Editing an antibody Fv against protein S100-A10

The target was protein S100-A10 from Colubroidea: MPSQLEHAMETVMFTFHKFAGDKNYLTKEDLRVLMEKEVPGYMENQKDPMAIDRIMKNLEECRDGKISFEGYLSLFAGLTNGCNEYYIKKMKPTGKKF

The starting Fv, numbered sequentially along each chain, was: VH: DVQLQESGPGLVKPSQSLSLTCSVTGYPSRDFFIMNWIRQFPGNKLEWMGYINFLGKTRYNPSLKNRVSITRDTSKNQFFLKLNSVTAEDTARYYCTRNDVGGVYWGQGTLVTVSA VL: DIVMTQSQKFMSTSVGDRVSITCKASQNVNDYLAWYQQKPGQSPKLLIYSASKRETGVPDRFTGSGSGTDFTLTINNMKSEDLADYFCQQDRSFPFTFGAGTKLELK

All structures and effects on binding described here were computed, and none has been checked by experiment.

Trial 1 introduced VH R59N and VH D100Y into the parent sequence, the best design so far. VH R59 in CDR-H2 formed a salt bridge with target E60, while VH D100 in CDR-H3 only grazed target R54 and N58. The variant was predicted to bind much more weakly and was dropped. It could not be placed reliably on the target, so lost charge and added bulk both remained possible causes.

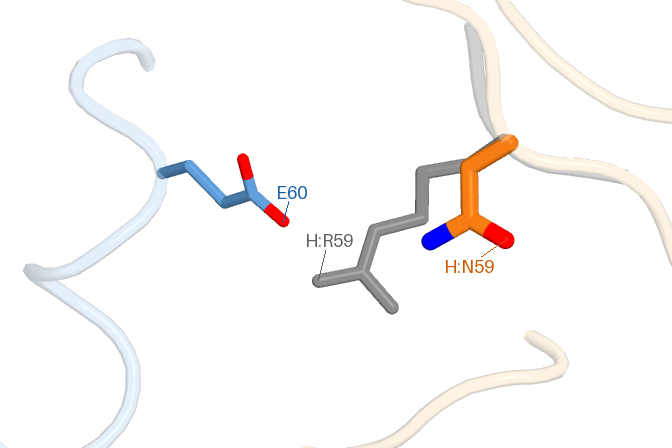
VH R59N near target E60, with the variant overlaid on the parent's pose, the old side chain in gray, the new one in orange and target residues in blue. Dashes in these pictures mark polar contacts in a single prediction; the description keeps to bonds found in a majority of the models.

Trial 2 combined VH R30Q, F54N and G103P. VH R30 paired with target E85, VH F54 lay against target L59 and G78, and VH G103 skimmed target R54. Binding was predicted to be weaker, and the parent stayed. VH Q30 still touched target E85 but could not form a salt bridge, and VH N54 hardly reached the target. Replacing an aromatic ring with a small amide probably sacrificed useful hydrophobic contact, though the three edits could not be separated.

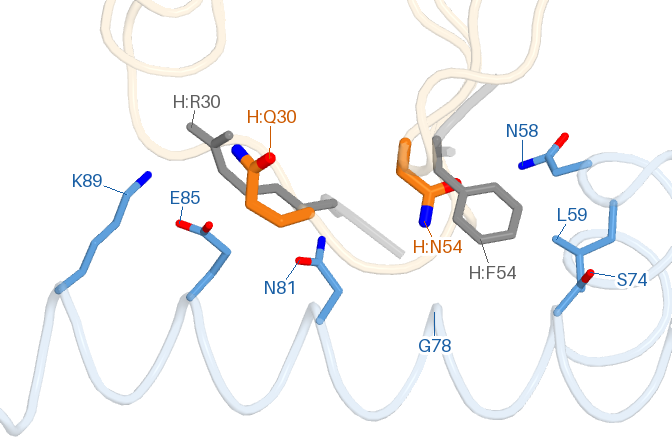
VH F54N and R30Q with target L59, G78, N81 and E85.

In trial 3, the edits were VH N99E and V101A, both in CDR-H3. VH N99 made a backbone hydrogen bond with target N58, and VH V101 rested on target I55. This pair was predicted to bind more weakly and was set aside. No dependable pose emerged to show whether the new charge or the smaller side chain was responsible.

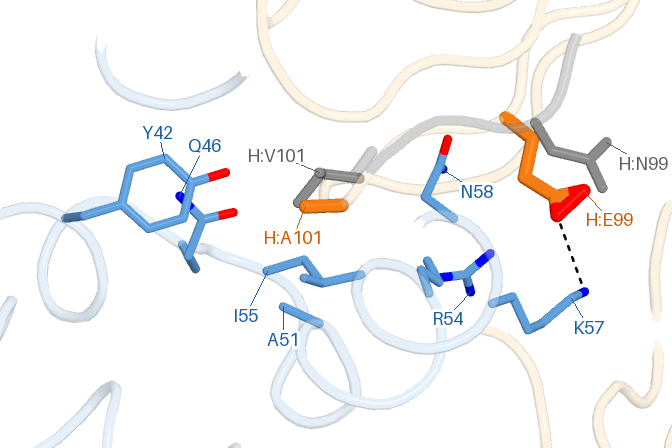
VH V101A and N99E with target R54, I55 and N58.

Trial 4 tested VH D31N with VL Y49F and F96G. VH D31 hydrogen-bonded to target Y42, the framework residue VL Y49 contacted target M50, and VL F96 brushed target R63. The result was a design predicted to bind far more weakly, which was discarded. Its pose was uncertain. Position 96 commonly lies where VL meets VH, so removing its ring may have unsettled the Fv itself.

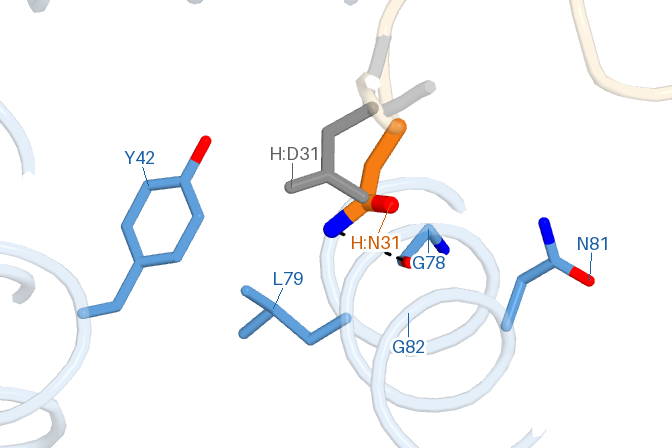
VH D31N with target Y42, G78 and G82.

Trial 5 paired VH S29D with VH V101A. VH S29 had no consistent target contact, and VH V101 touched target I55. Predicted binding was essentially unchanged, so the parent was retained. VH D29 also stayed clear of the target, while VH A101 still reached target I55 and made a backbone hydrogen bond with target R54. Alanine seemed sufficient here, making VH N99E the likelier problem in trial 3.

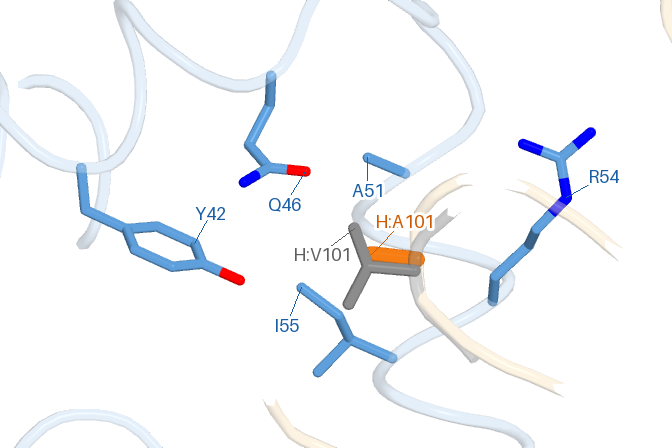
VH V101A with target R54 and I55.

Trial 6 made VH I34V and VL Y49P, at residues that contacted target N58 and M50, respectively. The variant was predicted to bind more tightly and became the parent sequence. VH V34 kept its contact, and VL P49 made a backbone hydrogen bond with target K57. Target E60 lost its salt bridges to VH K57 and R59 but gained a hydrogen bond from VL Y32, while VH V101 reached target Q46. The two smaller side chains may have let the Fv settle into a better position.

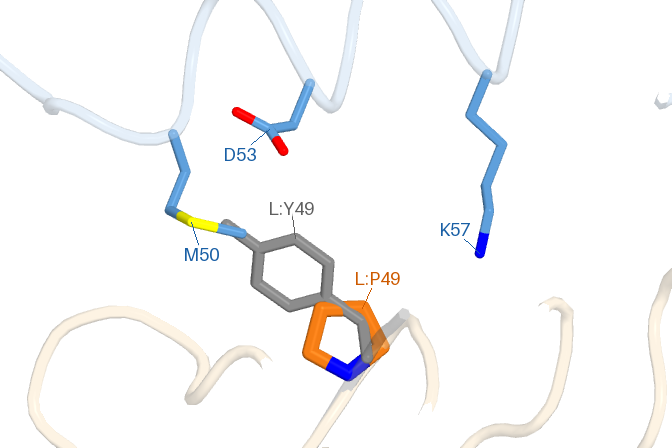
VL Y49P with target M50, D53 and K57.

Trial 7 brought in VH K57H and VL Y32N. VH K57 now paired with target E61. VL Y32 lay against target E60 and R63, hydrogen-bonding to the former and to the backbone of target R63 and G65. Weaker binding was predicted, and neither edit was kept. VH H57 had no lasting contact, and VL N32 only grazed target K57. Both side chains were probably too short for this target loop, and histidine is also mostly uncharged.

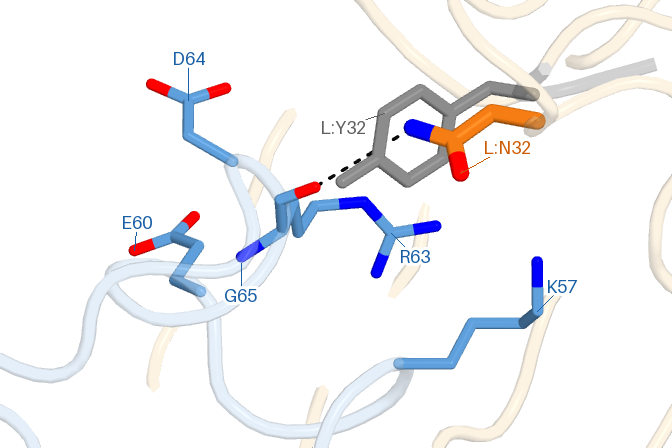
VL Y32N with target K57, E60, R63 and G65.

Trial 8 changed CDR-H1 through VH R30G, F32S and V34T. VH R30 paired with target E85, and VH V34 touched target N58. VH F32 nestled among target I55, L59, L75, G78 and L79. The design was predicted to bind more weakly and was not pursued. VH S32 retained only a backbone hydrogen bond with target N58, and the salt bridge to target E85 was gone. New hydrogen bonds from VH G30 and T34 apparently could not make up for these losses, particularly the emptied hydrophobic patch.

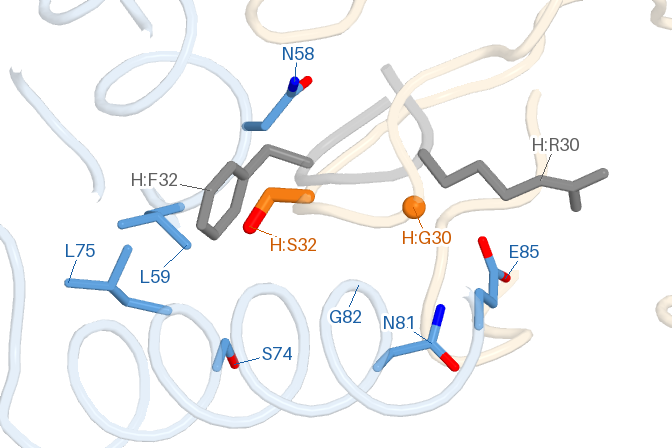
VH F32S and R30G with target N58, L59, L75 and E85.

The edits in trial 9 were VH D31S and VL R92A. VH D31 hydrogen-bonded to target Y42, and VL R92 made marginal contact with target R63. This variant was predicted to bind more weakly, leaving the parent in place. VH S31 bonded to the backbone of target G78 instead, and VH V101 lost contact with target Q46 and A51. Losing the link to target Y42 may have mattered, although a contribution from VL R92A could not be excluded.

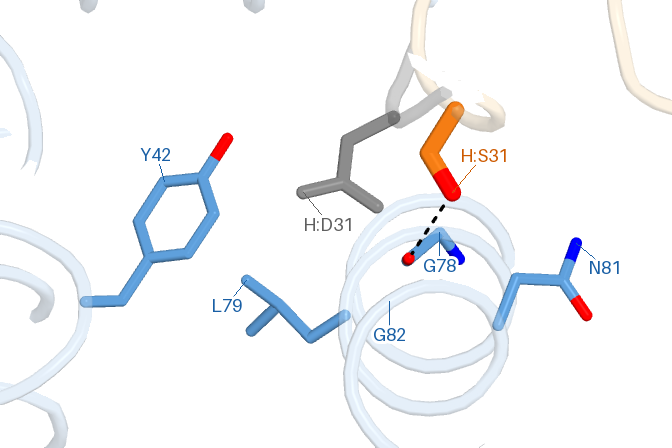
VH D31S with target Y42 and G78.

Trial 10 tried VH V34L and VL P49Y. VH V34 touched target N58, and VL P49 had its backbone bond to target K57. The modeled complex bound more weakly, and the parent held. The restored tyrosine contacted target M50 and R54, and the salt bridges from VH to target E60 returned, while VL Y32 lost its hydrogen bond to that residue. This largely undid the rearrangement of trial 6, suggesting a preference for smaller residues at one or both positions.

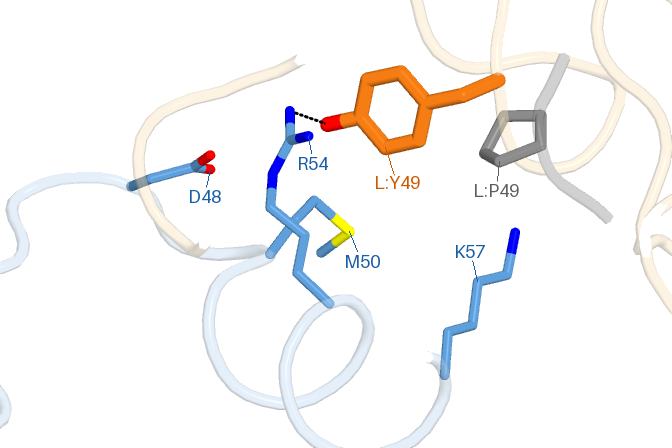
VL P49Y with target M50, R54 and K57.

Trial 11 joined VH R30H to VL D91E. VH R30 paired with target E85 but also sat near the like charge of target K89. VL D91 in CDR-L3 formed salt bridges with target K57 and R63. Binding was predicted to stay about the same, and the edits were not adopted. VH H30 scarcely touched target E85, and VL E91 kept only the bridge to target K57. The arginine thus seemed dispensable, perhaps because repulsion offset some of its attraction.

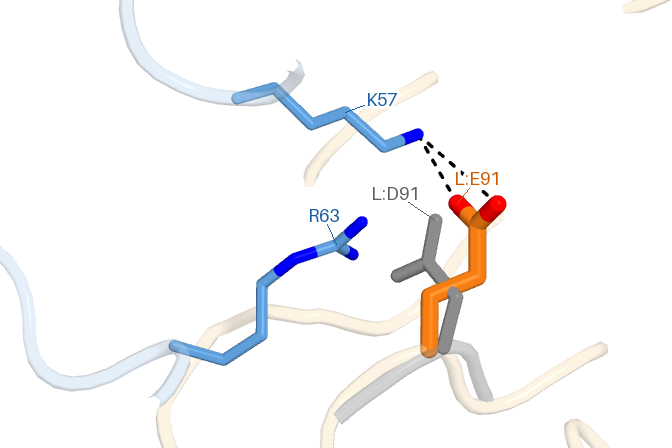
VL D91E with target K57 and R63.

Trial 12 combined VH S29D, D31Y and V101A. VH S29 lacked a regular partner, VH D31 hydrogen-bonded to target Y42, and VH V101 contacted target Q46, A51 and I55. This design was predicted to bind much more tightly, and all three edits entered the parent sequence. VH Y31 spread across target Y42, G78, L79 and G82, VH D29 hydrogen-bonded to target Y42 and Q46, and VH F32 also reached target Y42. Glycines leave an open surface on a helix, which probably suited the flat ring. The other two edits had been neutral on an earlier parent in trial 5, pointing to the tyrosine, but the three may have acted together.

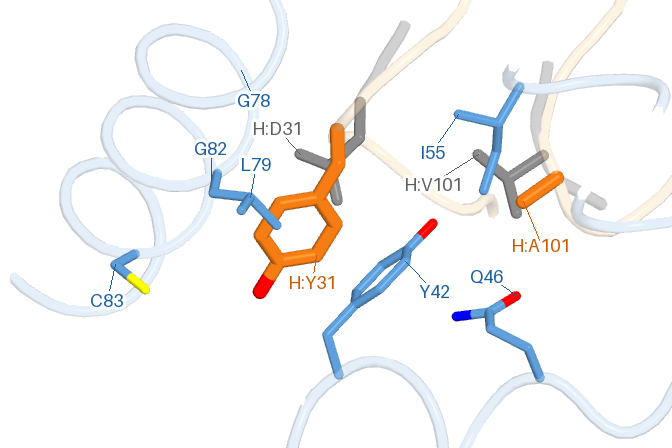
VH V101A and D31Y with target Y42, I55, G78, L79 and G82.

In trial 13, VL R54N accompanied VL D91E. VL R54 lightly touched target M50, and VL D91 bridged target K57 and R63. No appreciable change in binding was predicted, so the parent remained. VL N54 was equally peripheral, and VL E91 again kept one salt bridge, to target K57, suggesting that either acid would serve. As in trial 11, the backbone bond of VL P49 disappeared, so that bond was unlikely to explain the gain in trial 6.

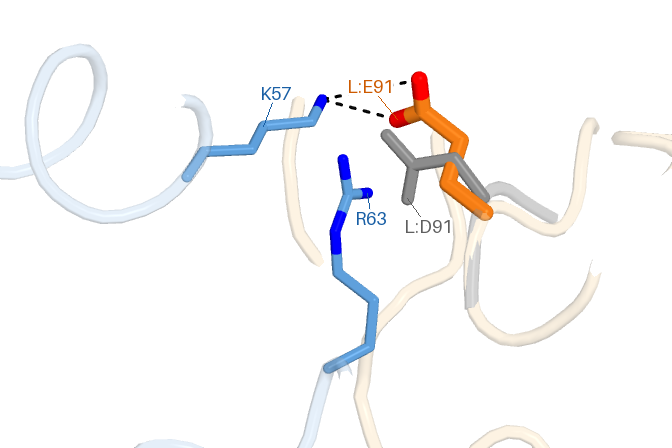
VL D91E beside target K57 and R63.

Trial 14 introduced VH N99Y and VL D91T. VH N99 made its backbone bond with target N58, and VL D91 paired with target K57 and R63. Far weaker binding was predicted, and the variant was rejected. With no trustworthy pose, the cause was unclear. Threonine removed the charge facing two basic residues, and tyrosine, like glutamate earlier, may have been too large for VH position 99.

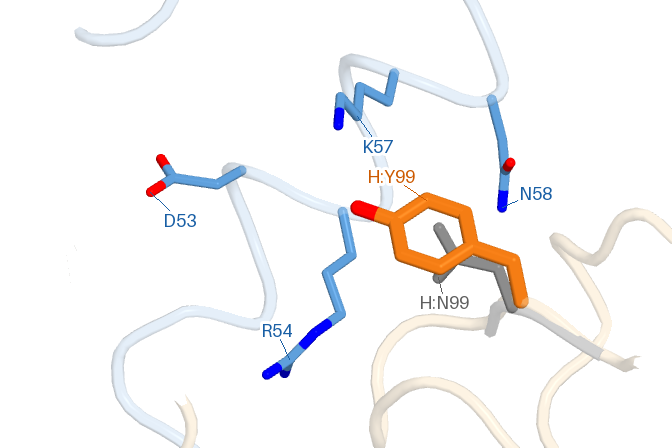
VH N99Y with target R54, K57 and N58.

Trial 15 tested VH Y31S, L55S and A101F. VH Y31 covered the surface around target Y42 and G78, VH L55 contacted target S74 and A77, and VH A101 sat against target I55. The variant was predicted to bind much more weakly and went no further. Its placement was unresolved, but the serines plausibly stripped away packing while phenylalanine crowded a site that had accepted alanine and valine.

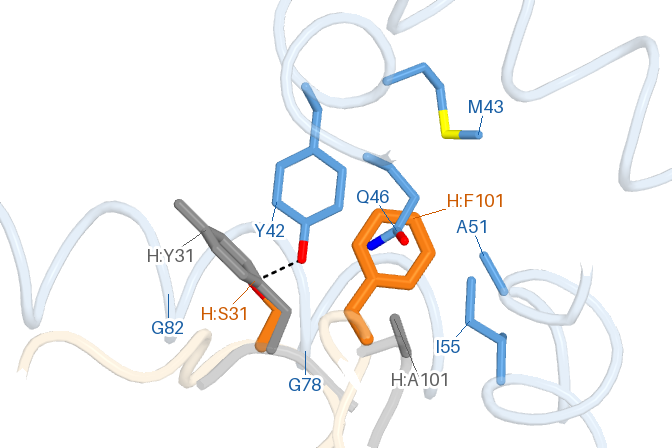
VH A101F and Y31S with target Y42, I55, G78 and G82.

Trial 16 paired VH V104D with VL Y32M. VH V104 grazed target R54, while VL Y32 contacted target R63 and hydrogen-bonded to target E60 and the backbone of target G65. The pair was predicted to bind more weakly and was left behind. VH D104 found no stable partner, and VL M32 touched only target R63. Salt bridges from VH R30 and VL D91 to target E85 and R63, respectively, were also lost. Methionine probably could not replace the hydrogen bonding of tyrosine.

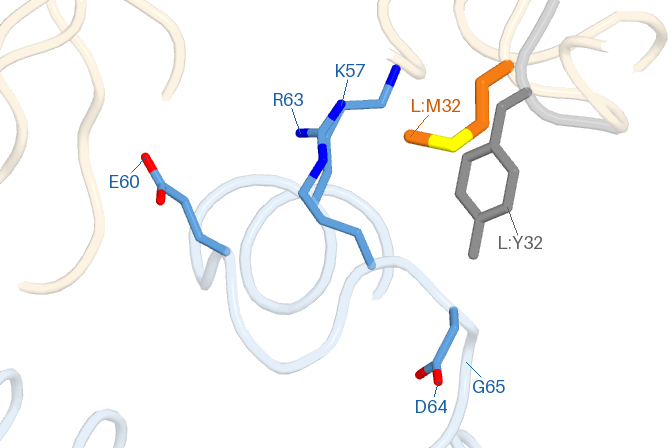
VL Y32M with target E60, R63 and G65.

Trial 17 made VH F54W and VL Y32W. VH F54 lay against target L59, S74 and G78, and VL Y32 engaged target E60, R63 and G65. Predicted binding was weaker, and the parent was kept. VH W54 gained target N58 and a backbone bond to target S74 but left target G78. VL W32 shifted toward target K57 and C62, losing the bonds to target E60 and G65. The larger rings found new contacts but apparently fitted less well, and all three replacements of VL Y32 had now forfeited its bond to target E60.

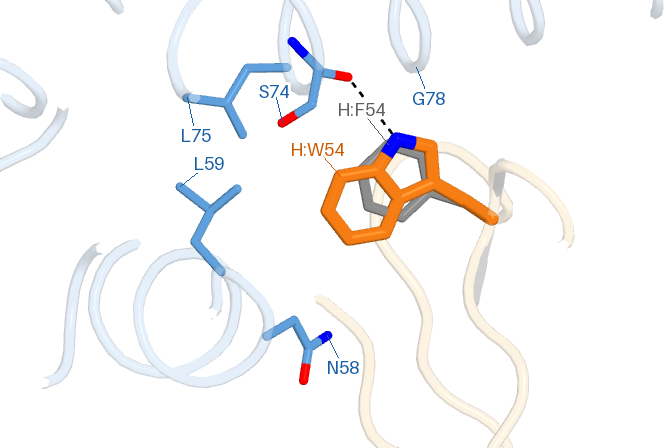
VH F54W with target N58, L59, S74 and G78.

The best design overall came from trial 12. It carried VH S29D, D31Y, I34V and V101A with VL Y49P, had a confidently modeled interface, and was predicted to bind much more tightly than the starting Fv.

Its sequence was: VH: DVQLQESGPGLVKPSQSLSLTCSVTGYPDRYFFVMNWIRQFPGNKLEWMGYINFLGKTRYNPSLKNRVSITRDTSKNQFFLKLNSVTAEDTARYYCTRNDAGGVYWGQGTLVTVSA VL: DIVMTQSQKFMSTSVGDRVSITCKASQNVNDYLAWYQQKPGQSPKLLIPSASKRETGVPDRFTGSGSGTDFTLTINNMKSEDLADYFCQQDRSFPFTFGAGTKLELK

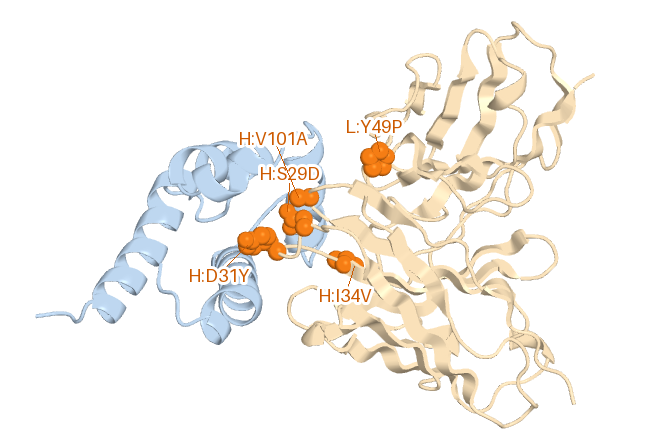
The final complex, with the target in pale blue, the Fv in pale orange and side chains that differ from the start as orange spheres.

For this target, the predictions favored aromatic packing on the helical surface formed by target Y42, I55, L59, L75, G78 and L79. Tyrosine at VH 31 and phenylalanines at VH 32 and 54 supplied it, flanked by leucine at VH 55 and a hydrogen-bonding aspartate at VH 29. Compact residues were favored nearby, with valine at VH 34, asparagine at VH 99 and alanine or valine at VH 101, along with proline at VL 49.

Around the charged target loop, the predictions favored tyrosine at VL 32 to bond with target E60 and an acid at VL 91 to face target K57 and R63. Lysine at VH 57 paired with target E61, while VL K53 and E55, never edited, paired with target D53 and R54. Because edits came in groups, these preferences remained inferences. The changes to avoid, on these predictions, were small polar replacements for the aromatic residues, extra bulk at VH 99 or 101, tryptophan at VH 54 or VL 32, and loss of the acid at VL 91.